User: Which surface of this putative small heat shock protein from Euryarchaeota does my 83-residue minibinder cover?

Target: MAALRVAPYVCAYSDENEENLHIEIELPGVDKKDITFKMQETSFSIDAARGDVRYVGTYAIGCPVDPDRAKATFRNGLLAVDVPYIQPAAEEVKQIPIAE

Starting binder: NNPIVRIRFRPYEEDYYYEEDEDYLEPPPIHILKNGFTLKMFIKLNREAMKENGITEAILEFKDGSKVRYYRDGDDYRLEDLN

The predicted pose of the binder on its target:
Amino acid sequence: MAALRVAPYVCAYSDENEENLHIEIELPGVDKKDITFKMQETSFSIDAARGDVRYVGTYAIGCPVDPDRAKATFRNGLLAVDVPYIQPAAEEVKQIPIAE
Amino acid sequence: NNPIVRIRFRPYEEDYYYEEDEDYLEPPPIHILKNGFTLKMFIKLNREAMKENGITEAILEFKDGSKVRYYRDGDDYRLEDLN
Repeated sequence: MAALRVAPYVCAYSDENEENLHIEIELPGVDKKDITFKMQETSFSIDAARGDVRYVGTYAIGCPVDPDRAKATFRNGLLAVDVPYIQPAAEEVKQIPIAE
Repeated sequence: NNPIVRIRFRPYEEDYYYEEDEDYLEPPPIHILKNGFTLKMFIKLNREAMKENGITEAILEFKDGSKVRYYRDGDDYRLEDLN
């Protein structure tokens, strides 16, 4: 009982204003109901099956995003996700003490 | 300063993995970065993850519009500048 586990084509980039992460995942022949896309602040994963093929992958995001504001569409075999980056808290700058 | 701004991962069309036994280990994640990600950092973070995920090619677009192809050639990955 073997399944074909396939890494999908993935494209990722930030928009012009560097406010949002845009992700595109090609899932040819997959029905929307068979797509599981999960996102956390610093990661996302895809698990999508069609027939005997299963598209899977886990990806780390270098800057935190806000999954509660993510928007996902699926059309013509392309899963497209837009998600805003989390605005960082005030920058912490530490002066490192020099020991005596 | 010329960081990577776009990443495209493209597996070979004929490469598939089979999940054939119970001790399969989940491969490490692929790293996608916002600004500041250099080619050296991309390779350091992703070379082994690409191998274990069956990803044979990444196309990296830089802030200045230049592109580099990082691809599998046998047991190793190689770089090719793109126009």

Expert: It covers two strand edges. The binder's first strand pairs with the target around V10 and A12, its second with the target around T58 and A60, and an intervening loop lies against target L4 to V6. All structures and effects on binding described here are computed estimates, not measurements.

User: Does the first trial, I to V at positions 30 and 32, give a poorer binder?

Expert: No, a predicted equivalent, so the start remains the working design. Both smaller second-strand residues still touch target Y59. Position 32 loses its backbone hydrogen bond to target G62 but gains contact with I61.

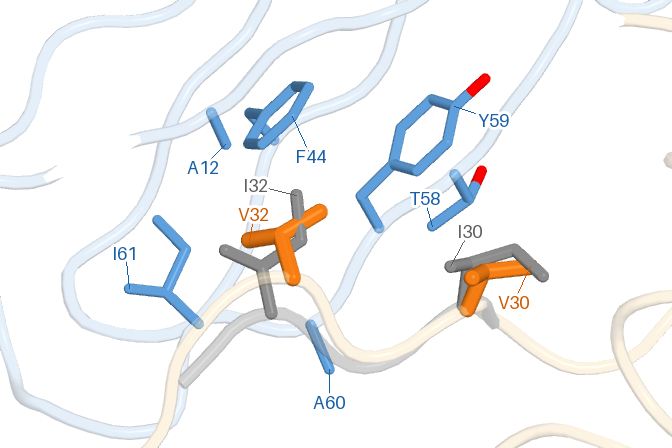
I to V at positions 30 and 32 near target F44 and Y59, with old side chains gray, new ones orange and target residues blue. Here and below, any dashes link polar atoms that lie close in one sampled model; the text counts only contacts that most of the models share.

User: Does the variant with K to Y at position 34 bind less well?

Expert: No, it is predicted to bind better and becomes the working design. The loop lysine contacts target E18, C63 and Y85, whereas tyrosine rests on target G62. A flat ring may suit the exposed backbone of glycine.

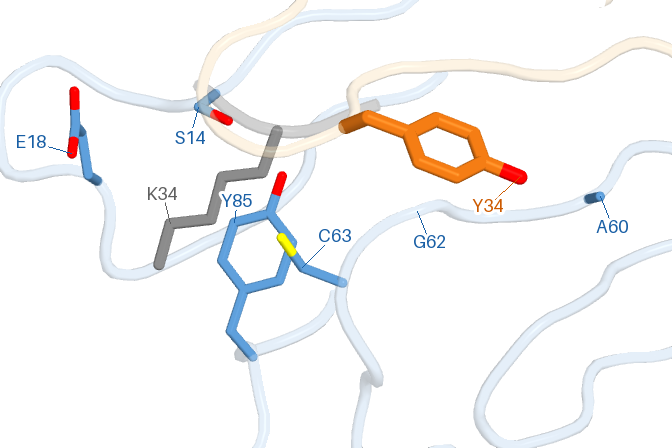
K to Y at position 34, near target E18, G62 and Y85.

User: Should L to M at position 33 be avoided?

Expert: No, it boosts predicted binding and is kept. This loop residue still touches target A12, Y13 and L21, and adds a backbone hydrogen bond to C63. Flexible, unbranched methionine may let the backbone settle closer.

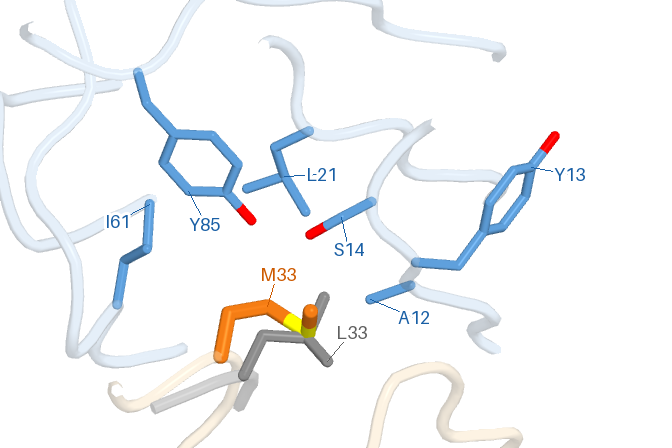
L to M at position 33, near target A12, Y13 and L21.

User: Does V to T at position 5 make a poorer binder?

Expert: No, an equivalent one in the model, and it is not adopted. Either first-strand residue only grazes target A12 to S14, so the hydroxyl probably has little to engage.

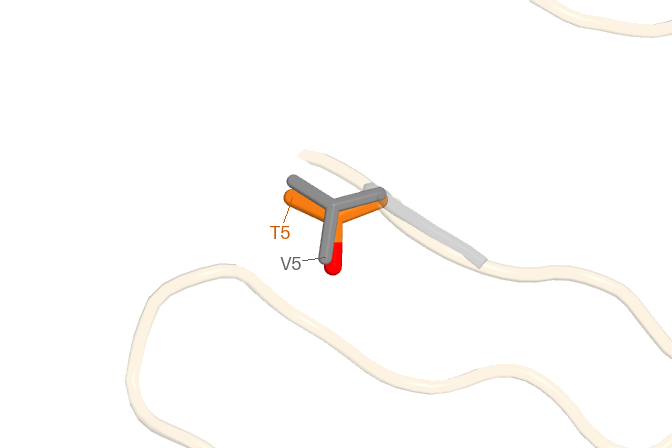
V to T at position 5, with no target residue close enough to draw.

User: With R to E at position 8, does it bind less well?

Expert: No, just as well by prediction, so arginine stays. This strand position trades contact with target C11 for packing and a hydrogen bond with target Y9, which may explain why reversing its charge is tolerated.

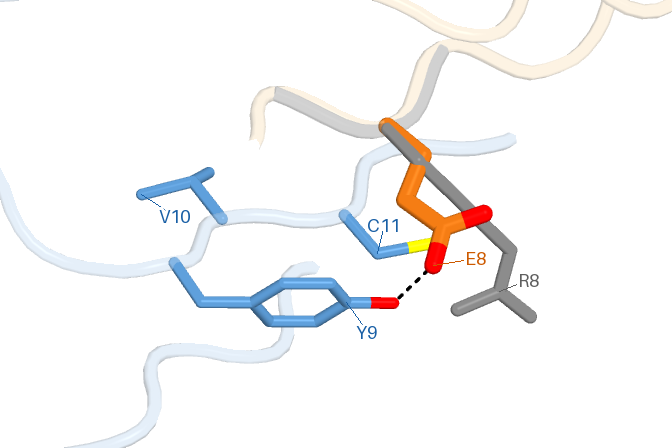
R to E at position 8, near target Y9 and C11.

User: Should I avoid I to L at position 55?

Expert: Not necessarily; it is computed to be neutral, and isoleucine stays. The loop's contact with target A7 becomes marginal, suggesting that it contributes little.

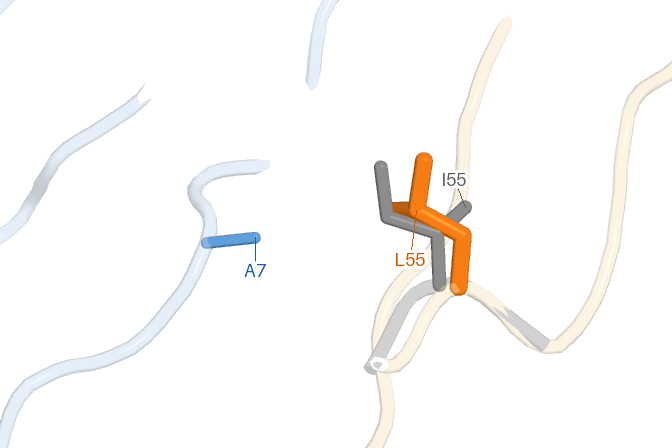
I to L at position 55, beside target A7.

User: Do R to M at position 10 and I to Y at position 30 make a poorer binder?

Expert: Yes, far poorer by prediction, and both are dropped. Beforehand, binder R10 hydrogen-bonds to target Y9 and binder I30 lies against target Y59; afterwards, the binder cannot be placed reliably. A bulky tyrosine might disrupt strand pairing, but this trial cannot separate the substitutions.

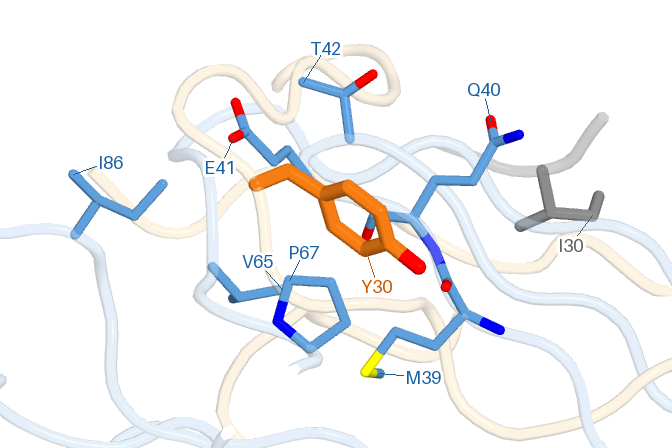
I to Y at position 30, overlaid on the working design's pose, with target M39, Q40 and E41.

User: Does it bind less well with F to Y at position 9 and Y to E at position 16?

Expert: Yes, less well in the model, so neither is kept. Position 9 retains its strand pairing with target V10, while loop position 16 loses its hold on target L4 and V6. Glutamate seems ill suited to those hydrophobic residues, but either substitution could be responsible.

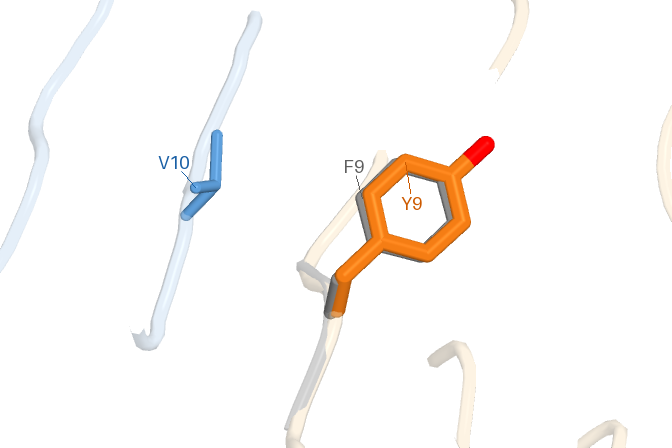
F to Y at position 9, beside target V10.

User: Should F to Y at position 9 be avoided on its own?

Expert: Yes, predicted binding drops, so phenylalanine stays. The backbone bond to target V10 persists, though binder Y17 loses its bond to target R5 and binder M33 leaves target A12. Perhaps the hydroxyl is poorly accommodated; the local contacts do not explain it. This substitution could account for the preceding loss too.

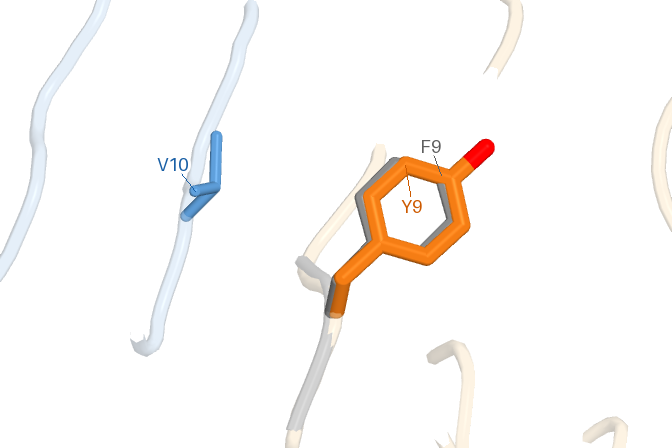
F to Y at position 9 alone, beside target V10.

User: Is the variant with R to F at position 10 and Y to Q at position 18 a poorer binder?

Expert: No, it is expected to be equivalent, leaving the working design unchanged. Phenylalanine touches target Y9 without arginine's hydrogen bond, while the loop glutamine largely gives up tyrosine's contact with target L4.

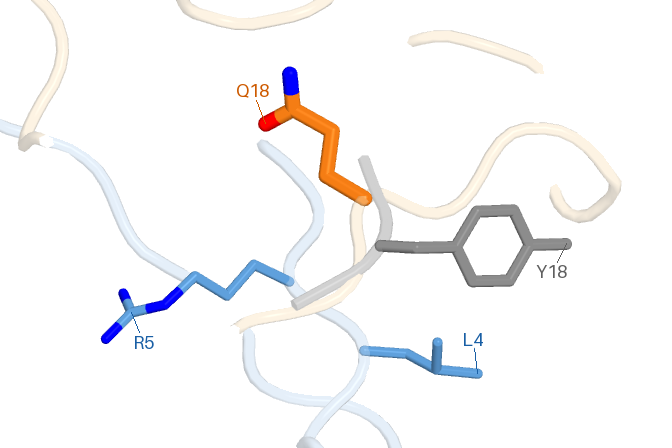
Y to Q at position 18, near target L4 and R5.

User: Does it bind less well with Y to R at position 34?

Expert: Yes, less well by prediction, so tyrosine stays. Arginine only brushes target G62 and C63. Both lysine and arginine trail tyrosine, suggesting that a ring suits this patch better than a long, positively charged chain.

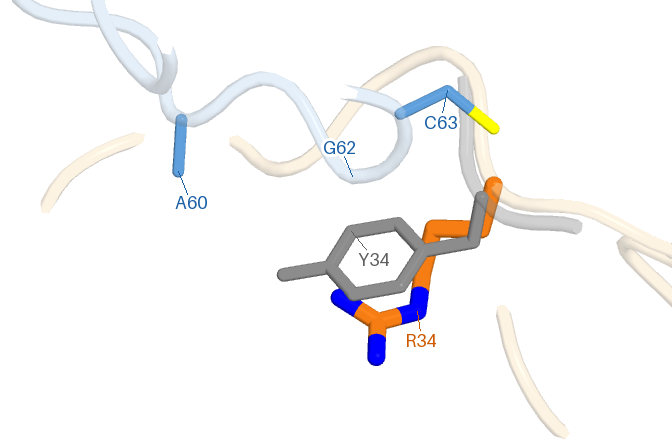
Y to R at position 34, near target G62 and C63.

User: Should I avoid Y to L at position 18 with Y to W at position 24?

Expert: Not necessarily; the pair is modelled as neutral and is not adopted. Leucine loosens the loop's contact with target L4, while tryptophan, like tyrosine, offers an aromatic face to target R5.

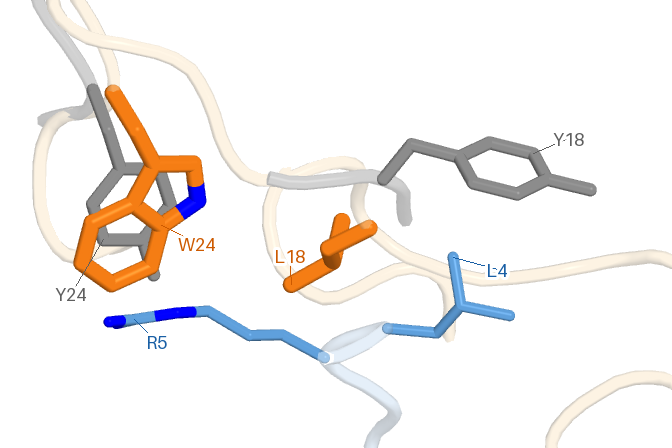
Y to L at position 18 and Y to W at position 24, near target L4 and R5.

User: Does M to W at position 33 give a poorer binder?

Expert: Yes, a poorer one by prediction, so methionine stays. Tryptophan keeps the packing and adds hydrogen bonds to target S14 and Y85. However, its backbone bond moves from target C63 to G62, and binder I32 loses its own bond to that glycine. The large ring may distort the pairing enough to outweigh its extra contacts.

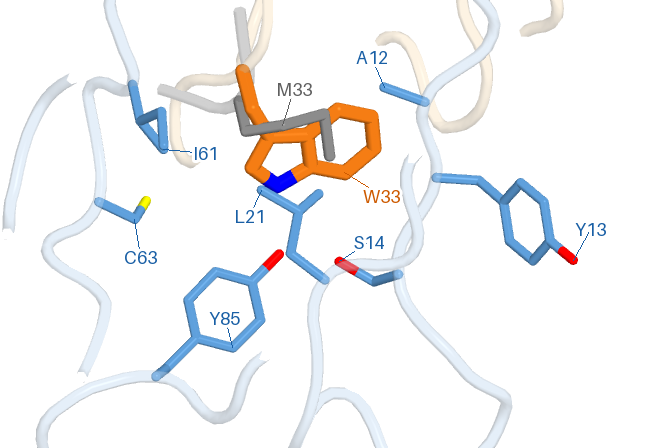
M to W at position 33, near target S14, C63 and Y85.

User: Does it bind less well with E to V at position 19 and I to V at position 30?

Expert: No, just as well in the model, and neither is kept. Loop position 19 loses its salt bridge to target R5, but binder D21 forms one, possibly compensating. Position 30 keeps its contacts.

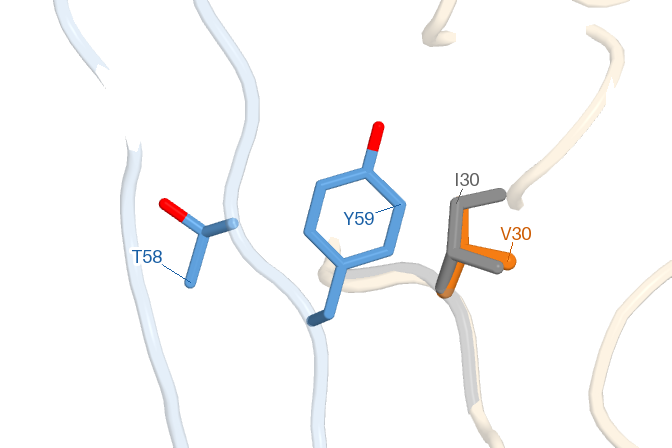
I to V at position 30, near target T58 and Y59.

User: Should R to V at position 10 with I to L at position 30 be avoided?

Expert: No, the pair boosts predicted binding and joins the working design. Valine touches target Y9 without the former hydrogen bond, and leucine preserves the contacts with target T58, Y59 and A60. Elsewhere, binder I32 gains target A12 and L21, and binder K63 forms a salt bridge with target E18. Valine's strand preference or leucine's shape may help, but neither is tested alone.

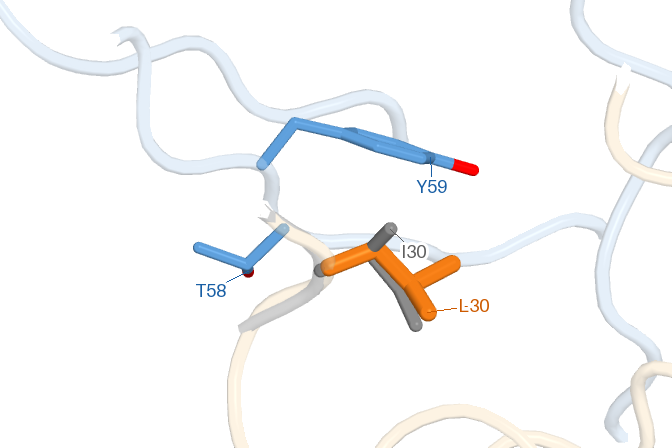
I to L at position 30, near target T58 and Y59.

User: Does V to R at position 5 make a poorer binder?

Expert: No, a predicted equivalent, so valine stays. Both pair with the backbone of target S14. Arginine adds hydrogen bonds to the target backbone at S14 and D15, perhaps offset by the cost of immobilizing a long side chain.

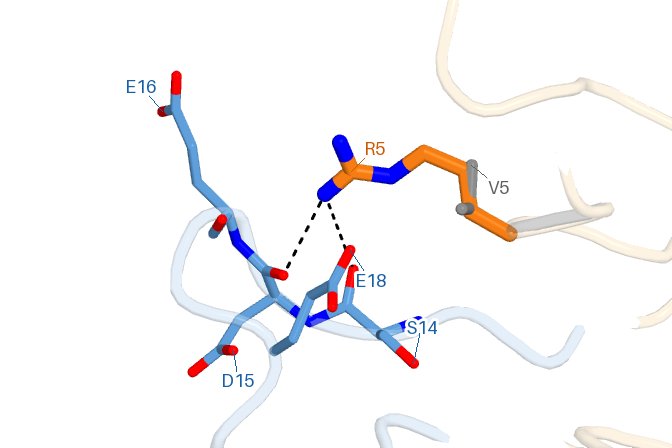
V to R at position 5, near target S14 and D15.

User: Does it bind less well with V to I at position 5?

Expert: No, it is expected to bind just as well, and valine again stays. The bond to target S14 is unchanged, consistent with a position that contributes mainly its backbone.

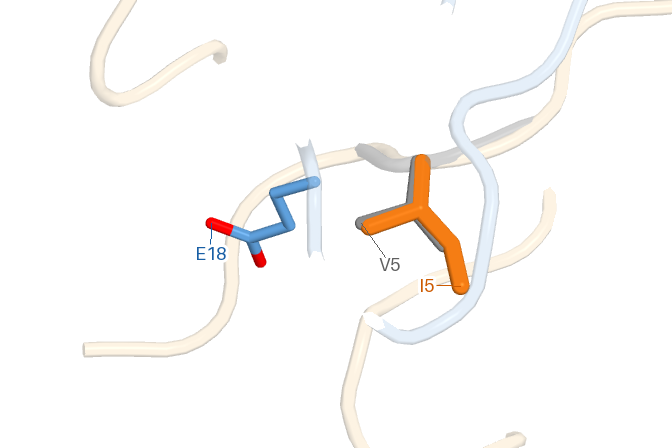
V to I at position 5, near target E18.

User: Should I avoid R to N at position 6 with F to R at position 9?

Expert: Yes, predicted binding drops sharply, and both are rejected. In the working design, binder R6 lies against target C11 and Y13, and binder F9 pairs with target V10. The variant has no dependable bound arrangement. A charge replacing the hydrophobic ring might unsettle this strand, but the position 6 substitution could also matter.

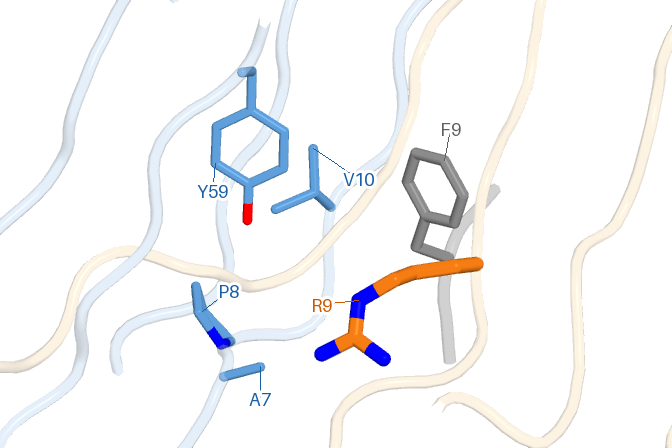
F to R at position 9, overlaid on the working design's pose, near target P8, V10 and Y59.

User: Which design comes out best overall?

Expert: The one combining R to V at position 10, I to L at position 30, L to M at position 33 and K to Y at position 34. It is predicted to bind far better than the start, with a confidently modelled interface.

Final binder: NNPIVRIRFVPYEEDYYYEEDEDYLEPPPLHIMYNGFTLKMFIKLNREAMKENGITEAILEFKDGSKVRYYRDGDDYRLEDLN

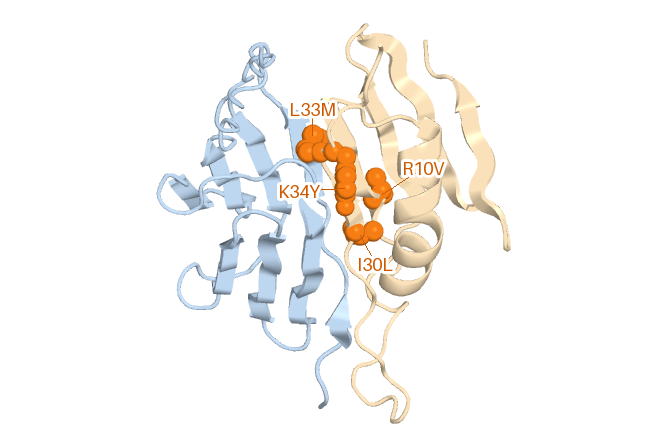
The final complex, with the target pale blue, the binder pale orange and side chains that differ from the start as orange spheres.

User: What does this target want from a binder?

Expert: The predictions favor backbone pairing along both strand edges: binder positions 5, 7 and 9 with target S14, A12 and V10, and binder positions 30, 32 and 33 with the target stretch from T58 to C63.

On the binder, they favor phenylalanine at 9, an aliphatic residue at 32, flexible methionine at 33 and tyrosine at 34, plus valine at 10 and leucine at 30 as a pair. Positions 5, 8, 18, 19, 24 and 55 tolerate the substitutions tried.

They disfavor tyrosine at 9, tryptophan at 33 and positively charged residues at 34. The combinations they most clearly argue against are methionine at 10 with tyrosine at 30, and asparagine at 6 with arginine at 9.